# Fitting a helical minibinder to a DUF1311 domain

A largely helical surface poses a chemical problem: its nonpolar side chains need covering, while the polar groups among them need either water or a hydrogen-bonding partner. The target here, a DUF1311 domain-containing protein from Rhodobacterales, presents such a mixture to a 63-residue minibinder. All structures and changes in binding below are computed, not measured.

Target sequence: MTQSAMNACAHEAWVKADEDLNDTYAWAMDRANSMSEETAEALRTAQRAWIPYRDAACEAEGILFEGGSIQPLIVYTCLEHLTRQRTEEMRAVYEMN

Starting binder: MTKEELKEEIAEEIDELREAIEESGDTDEAAQKAKIFAKFYHRILPYSESPQEAYELIMKRLQ

The binder engages the target through its second and third helices. Each design adds mutations to the parent, meaning the best binder so far, and is compared with it.

## 1. Ala30Ile

Binder Ala30, in helix 2, rests against target Met1 and Ala5. The Ala30Ile variant gives predicted affinity on a par with the parent, which stays. Ile30 touches target Ala5 and Met6, so the larger side chain seems merely to trade one methionine for another.

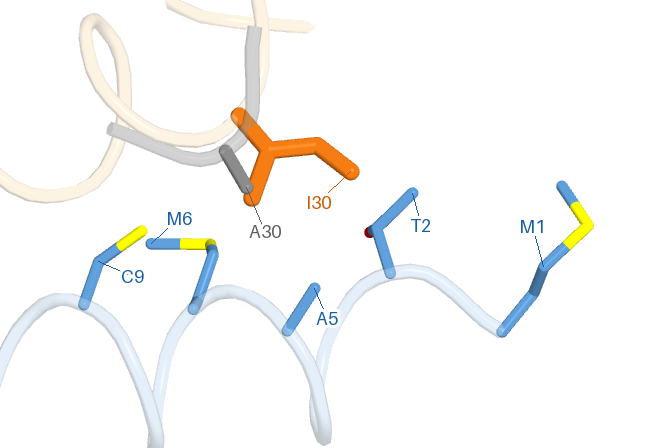
Ala30Ile near target Met1, Ala5 and Met6, with the old side chain in gray, the new one in orange and target residues in blue. These views use one predicted model apiece and draw its polar contacts as dashes; some don't hold up in repeat predictions, and the text doesn't count them.

## 2. Lys33Val/Gln63Ile

Lys33, in helix 2, lies against target Met1 and Met6, while the terminal Gln63 has no steady partner. Consider Lys33Val/Gln63Ile, which tends to improve predicted binding and becomes the parent. Val33 keeps target Met6, Ile63 reaches Met1, and binder Ala30 picks up Met6, although binder Tyr55 loses a hydrogen bond to target Gln3. Nonpolar side chains plausibly suit these methionines, but neither mutation can take sole credit.

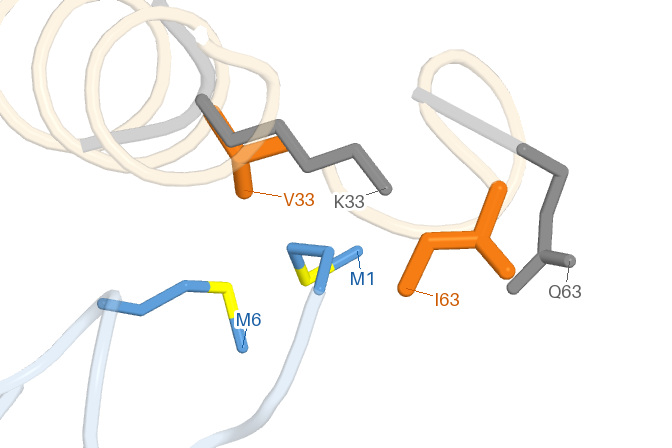
Lys33Val/Gln63Ile beside target Met1 and Met6.

## 3. Glu29Gln/Phe37Leu/Gln52Leu/Ile63Asn

Glu29 and Ile63 touch target Met1, and Phe37 covers target Leu73, Ile74 and Thr77. Gln52 contacts target Phe65 and hydrogen-bonds to the backbone of Leu64. Changing all four appears to impair predicted binding severely, and the design is dropped. No reliable bound structure emerges. Leucine offers less surface at 37 and no side-chain hydrogen bond at 52, but the cause cannot be isolated.

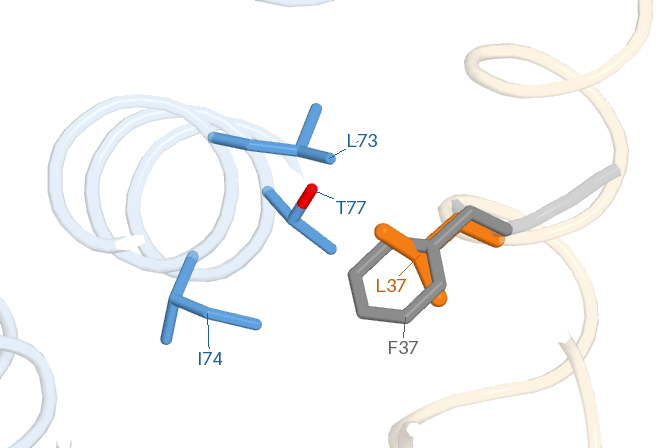
Phe37Leu with target Leu73, Ile74 and Thr77.

## 4. Val33Ile/Pro51Asn

Val33 touches target Met6, and Pro51, in helix 3, sits against target Leu64 and Phe65. In the presence of Val33Ile/Pro51Asn, predicted binding appears greatly diminished, so the parent stays. Ile33 adds target Met1, but Asn51 keeps only Phe65. Binder Gln52 loses its hydrogen bond, and binder Ala34 leaves target Cys9. Removing the rigid proline may disturb how the helices sit, though Ile33 could contribute.

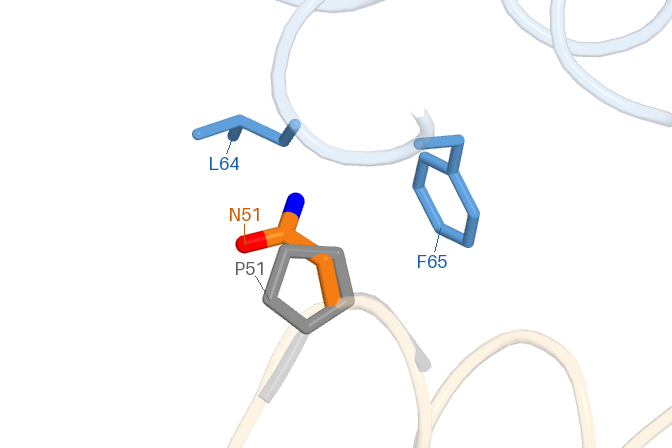
Pro51Asn against target Leu64 and Phe65.

## 5. Ala30Glu

In this parent, Ala30 contacts target Ala5 and Met6. The Ala30Glu variant gives a loss in predicted affinity and is set aside. Glu30 keeps both partners and adds target Met1. Since isoleucine is tolerated here, the likelier trouble is charge: a carboxylate is costly to remove from water, and these neighbors offer little in return.

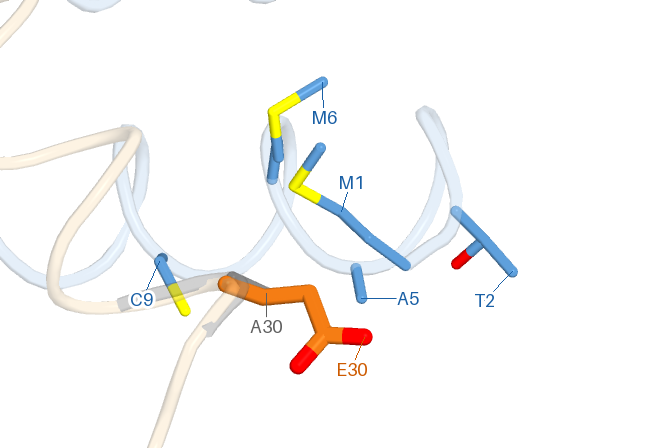
Ala30Glu near target Met1, Ala5 and Met6.

## 6. Met59Phe

Met59, in helix 3, packs against target Met6. Consider Met59Phe, which tends to worsen predicted binding and is not kept. Phe59 retains target Met6 and reaches Leu73, so the contacts do not explain the loss. A rigid ring may fit less comfortably than flexible methionine.

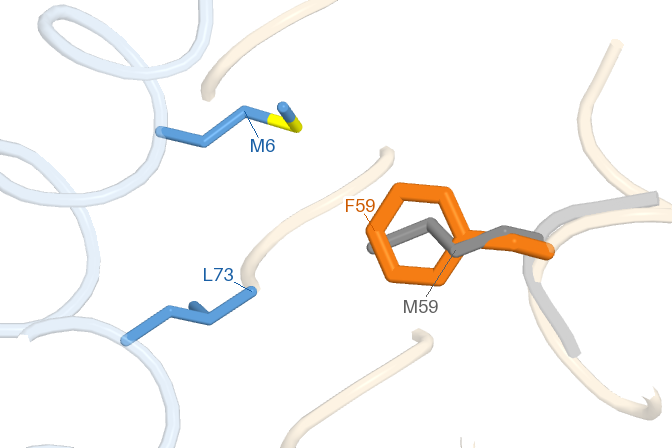
Met59Phe with target Met6 and Leu73.

## 7. Ala31Leu/Phe37Val/His42Ile/Tyr55Phe

Ala31 grazes target Cys9, Phe37 covers Leu73, Ile74 and Thr77, and Tyr55 meets Phe65 and Ile70. Binder His42 hydrogen-bonds to target Glu61 and lies against Thr77, Cys78 and His81. The four mutations appear to impair predicted binding drastically, leaving the parent in place. The complex cannot be modelled with confidence. Shrinking Phe37 and removing the polar ring of His42 are plausible causes, neither tested alone here.

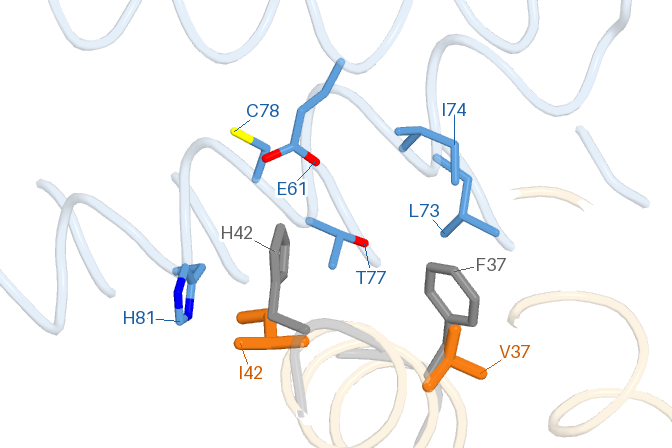
His42Ile and Phe37Val, laid onto the parent's pose, with target Glu61, Leu73, Ile74, Thr77, Cys78 and His81.

## 8. Ala38Asn

Ala38, in helix 2, only brushes target Thr77 and Glu80. With Ala38Asn present, predicted binding appears sharply diminished, and the mutation is discarded. Asn38 presses on both residues and even hydrogen-bonds to Glu80, while binder Glu29 loses target Met1. The space may be too tight for asparagine, and a new hydrogen bond need not repay the crowding.

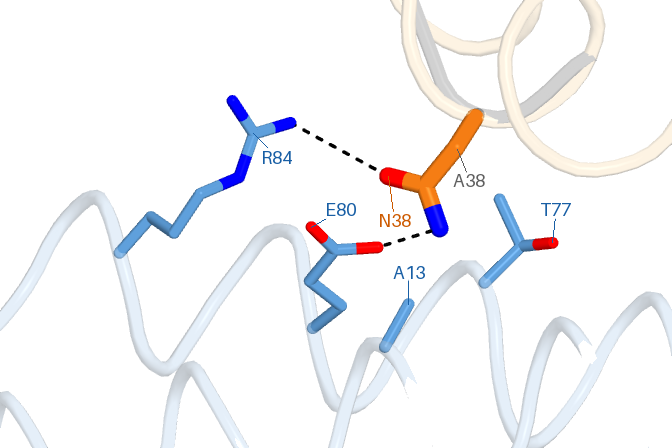
Ala38Asn near target Thr77, Glu80 and Arg84.

## 9. Val33Lys/Leu57Phe

Val33 contacts target Met6, whereas Leu57, in helix 3, has no lasting target contact. The Val33Lys/Leu57Phe variant gives lower predicted affinity, so the parent stands. Lys33 still touches target Met6, but binder Ala30 no longer does, and Phe57 finds no partner. This agrees with design 2 in suggesting a preference for valine at 33, although Phe57 could affect the binder's own packing.

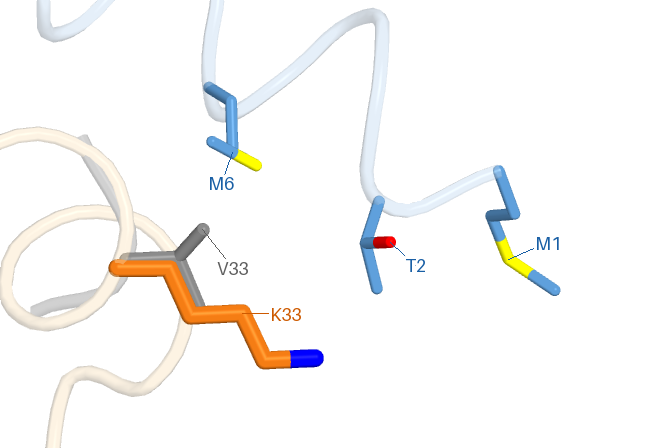
Val33Lys near target Met1, Thr2 and Met6.

## 10. Tyr41Phe

Tyr41, in helix 2, lies against target Ile74 and Thr77. Consider Tyr41Phe, which tends to weaken predicted binding and is not adopted. Phe41 holds only target Ile74, and binder Ala34 loses target Cys9. The hydroxyl has no evident hydrogen bond to the target, so it may instead help seat the ring.

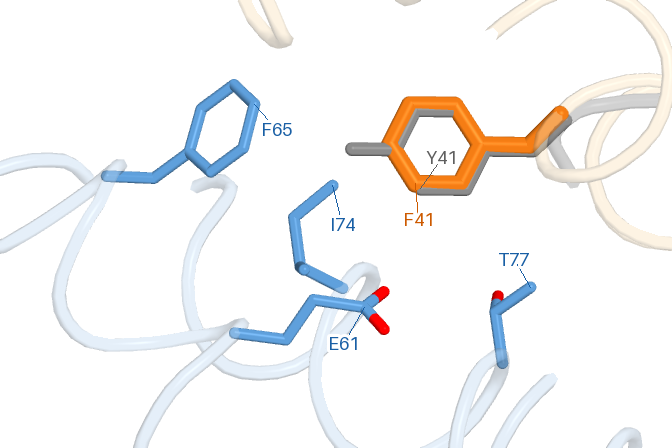
Tyr41Phe among target Glu61, Phe65, Ile74 and Thr77.

## 11. Pro51Thr

Pro51 rests on target Leu64 and Phe65. Pro51Thr appears to impair predicted binding heavily, so proline stays. Thr51 keeps both contacts, yet, as in design 4, binder Gln52 loses its hydrogen bond and binder Ala34 loses target Cys9. Proline restricts its own backbone, and the repeated pattern suggests that this constraint positions the start of helix 3.

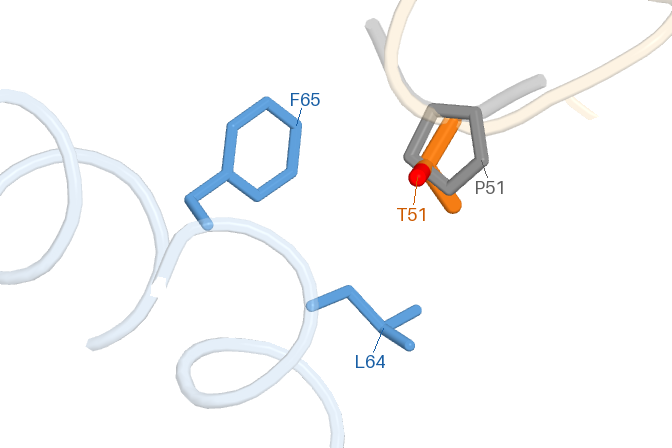
Pro51Thr against target Leu64 and Phe65.

## 12. Phe37Val/Tyr41Phe/His42Trp/Gln52Phe

Phe37, Tyr41 and His42 together cover target Leu73, Ile74, Thr77, Cys78 and His81. Binder His42 and Gln52 also hydrogen-bond to target Glu61 and the Leu64 backbone, respectively. In the presence of these four mutations, predicted binding appears far weaker, and none is kept. No dependable binding geometry is found. Tyr41Phe is already unfavorable alone, and altering both hydrogen-bonding residues while shrinking Phe37 probably compounds the damage.

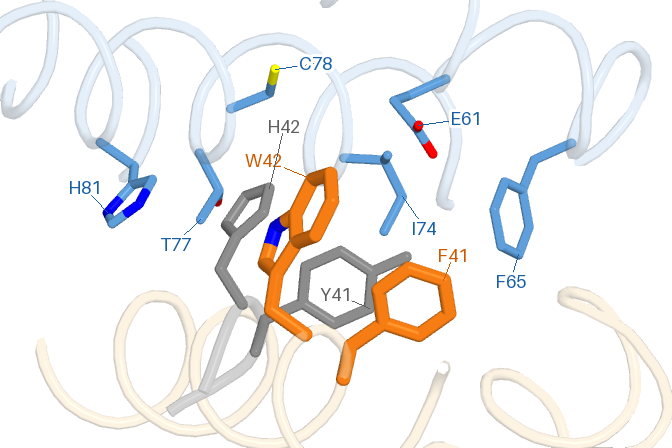
His42Trp and Tyr41Phe with target Glu61, Phe65, Ile74, Thr77, Cys78 and His81.

## 13. Tyr55Val

Tyr55, in helix 3, contacts target Phe65 and Ile70. The Tyr55Val variant gives a gain in predicted affinity and becomes the parent. Val55 keeps both partners, and binder Val33 gains target Met1. A compact nonpolar side chain seems sufficient for this patch, and shedding the ring may let the binder settle more comfortably.

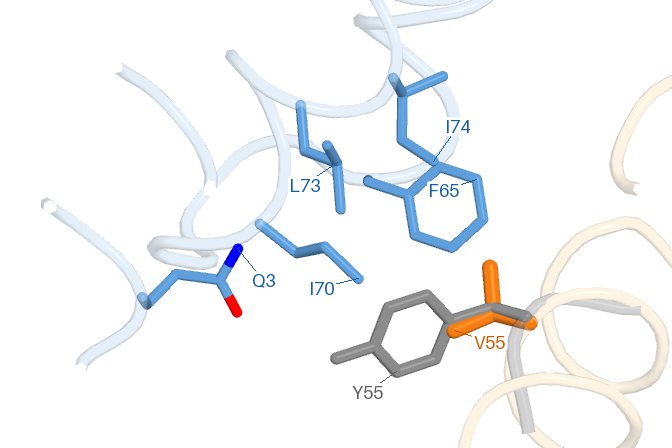
Tyr55Val near target Phe65, Ile70, Leu73 and Ile74.

## 14. Ala38Gly/Lys60Glu

Ala38 lightly touches target Thr77 and Glu80, and Lys60 has no steady partner on the target. Consider Ala38Gly/Lys60Glu, which tends to leave predicted binding about the same, so the parent is unchanged. Gly38 still skims both residues and Glu60 stays clear. Binder Ala34 gains target Ala10 while binder Phe37 loses Ile74 and Thr77, changes that may offset each other.

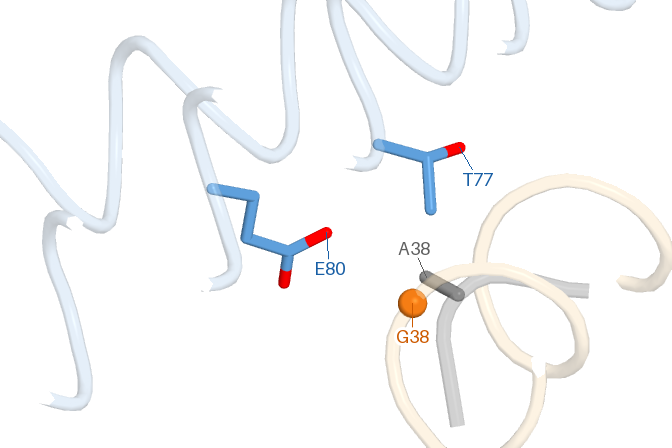
Ala38Gly beside target Thr77 and Glu80.

## 15. His42Phe

His42, in helix 2, hydrogen-bonds to target Glu61 and contacts Thr77, Cys78 and His81. His42Phe appears to impair predicted binding and is not carried forward. Phe42 preserves the packing but cannot make the hydrogen bond. Histidine's advantage therefore probably lies in its ring nitrogen, which gives the target carboxylate a partner.

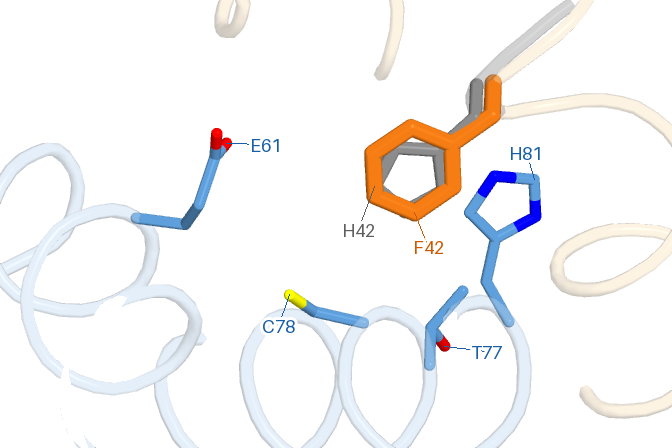
His42Phe with target Glu61, Thr77, Cys78 and His81.

## 16. Ala31Lys/Phe37Glu

Ala31 just reaches target Cys9, while Phe37 lies across target Leu73, Ile74 and Thr77. With Ala31Lys/Phe37Glu, predicted binding appears greatly diminished, and the parent remains. The binder can no longer be placed reliably. A carboxylate facing leucine and isoleucine is a likely cause, although the long, charged Lys31 may share the blame.

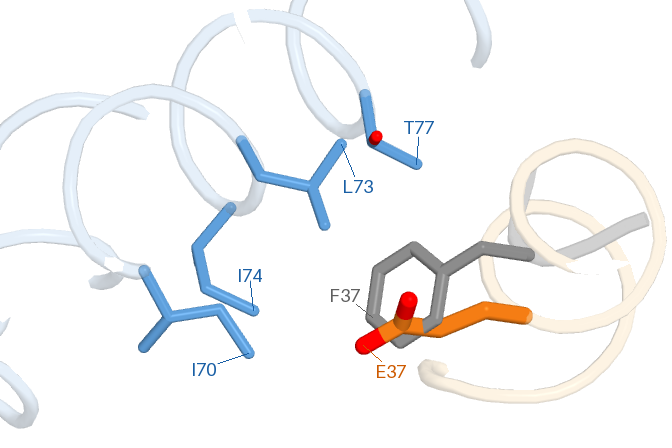
Phe37Glu near target Ile70, Leu73, Ile74 and Thr77.

## 17. Ala31Ser/Val55Tyr

Ala31 grazes target Cys9, and Val55 contacts target Phe65 and Ile70. The Ala31Ser/Val55Tyr variant gives a loss in predicted affinity and is dropped. Both new residues keep the old partners, but binder Val33 loses target Met1. This mirrors design 13 and points to the tyrosine, without excluding an effect of Ser31.

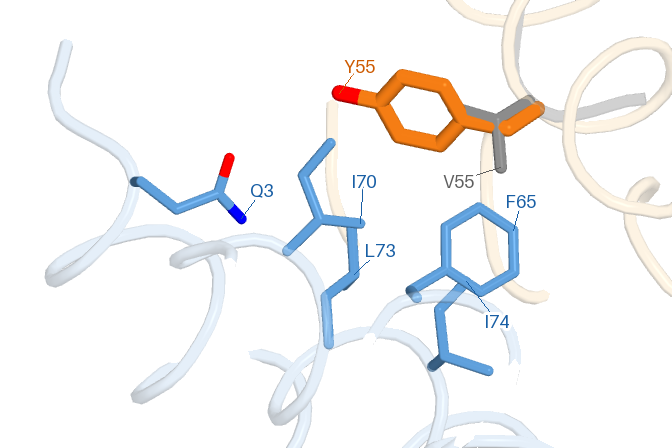
Val55Tyr near target Phe65, Ile70, Leu73 and Ile74.

## 18. Leu6Lys/Ala38Gly/Gln52His/Ile63Gln

Binder Leu6, in helix 1, has no steady target contact. Ala38 brushes target Thr77 and Glu80, Gln52 touches Phe65 and hydrogen-bonds to the Leu64 backbone, and Ile63 meets Met1. Consider these four mutations, which together tend to improve predicted binding and are carried forward.

His52 preserves both of glutamine's interactions, Gly38 still skims its neighbors, and Lys6 and Gln63 have no lasting target partner. As in design 14, binder Ala34 gains target Ala10 and binder Phe37 loses Ile74 and Thr77. The contacts do not explain the gain, and no single mutation can be credited.

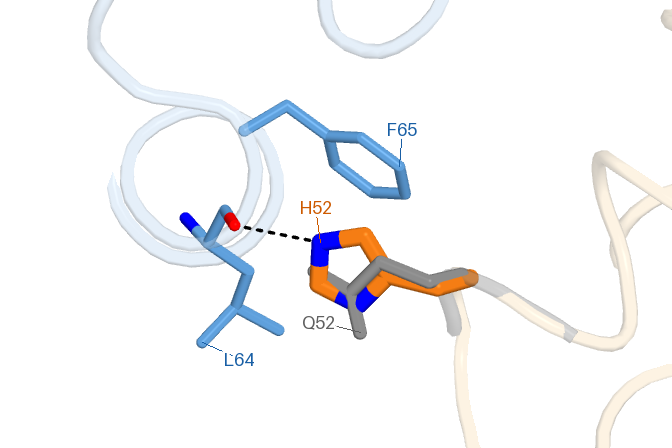
Gln52His beside target Leu64 and Phe65.

## What the target asks of a binder

Design 18 is the best overall, with a confidently modelled interface and far better predicted binding than the start. It carries Leu6Lys/Lys33Val/Ala38Gly/Gln52His/Tyr55Val, with position 63 back at glutamine.

Final binder: MTKEEKKEEIAEEIDELREAIEESGDTDEAAQVAKIFGKFYHRILPYSESPHEAVELIMKRLQ

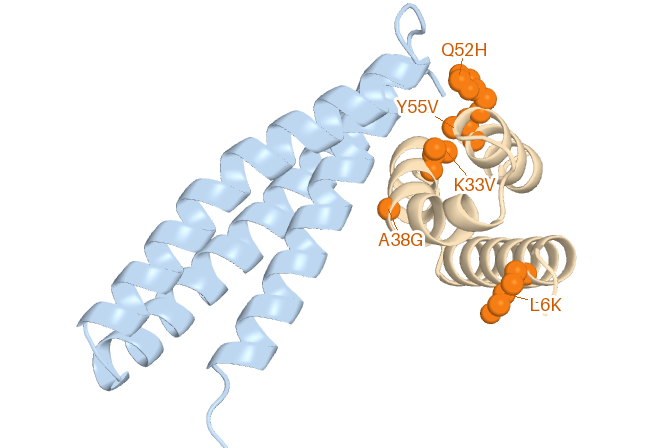
The final complex, with the target in pale blue, the binder in pale orange and side chains that differ from the start as orange spheres.

Against target Met1, Ala5, Met6, Cys9 and Ala10, the predictions favor compact nonpolar binder residues: Ala30, Val33 and Ala34. Along the target helix bearing Leu73, Ile74 and Thr77, they favor the rings of binder Phe37 and Tyr41, though Phe37 is never changed alone and finally touches only Leu73. Binder His42 suits its site by combining a ring with a hydrogen bond to target Glu61, while position 38 seems to need alanine or glycine.

Around target Leu64, Phe65 and Ile70, the predictions favor rigid proline at binder position 51, a hydrogen-bond donor such as glutamine or histidine at 52, and valine over tyrosine at 55. They disfavor a negative charge at 30, extra bulk at 38, phenylalanine at 41, 42 or 59, and replacing Pro51. Additional contacts alone are a poor guide, since several designs gain them and still lose predicted affinity.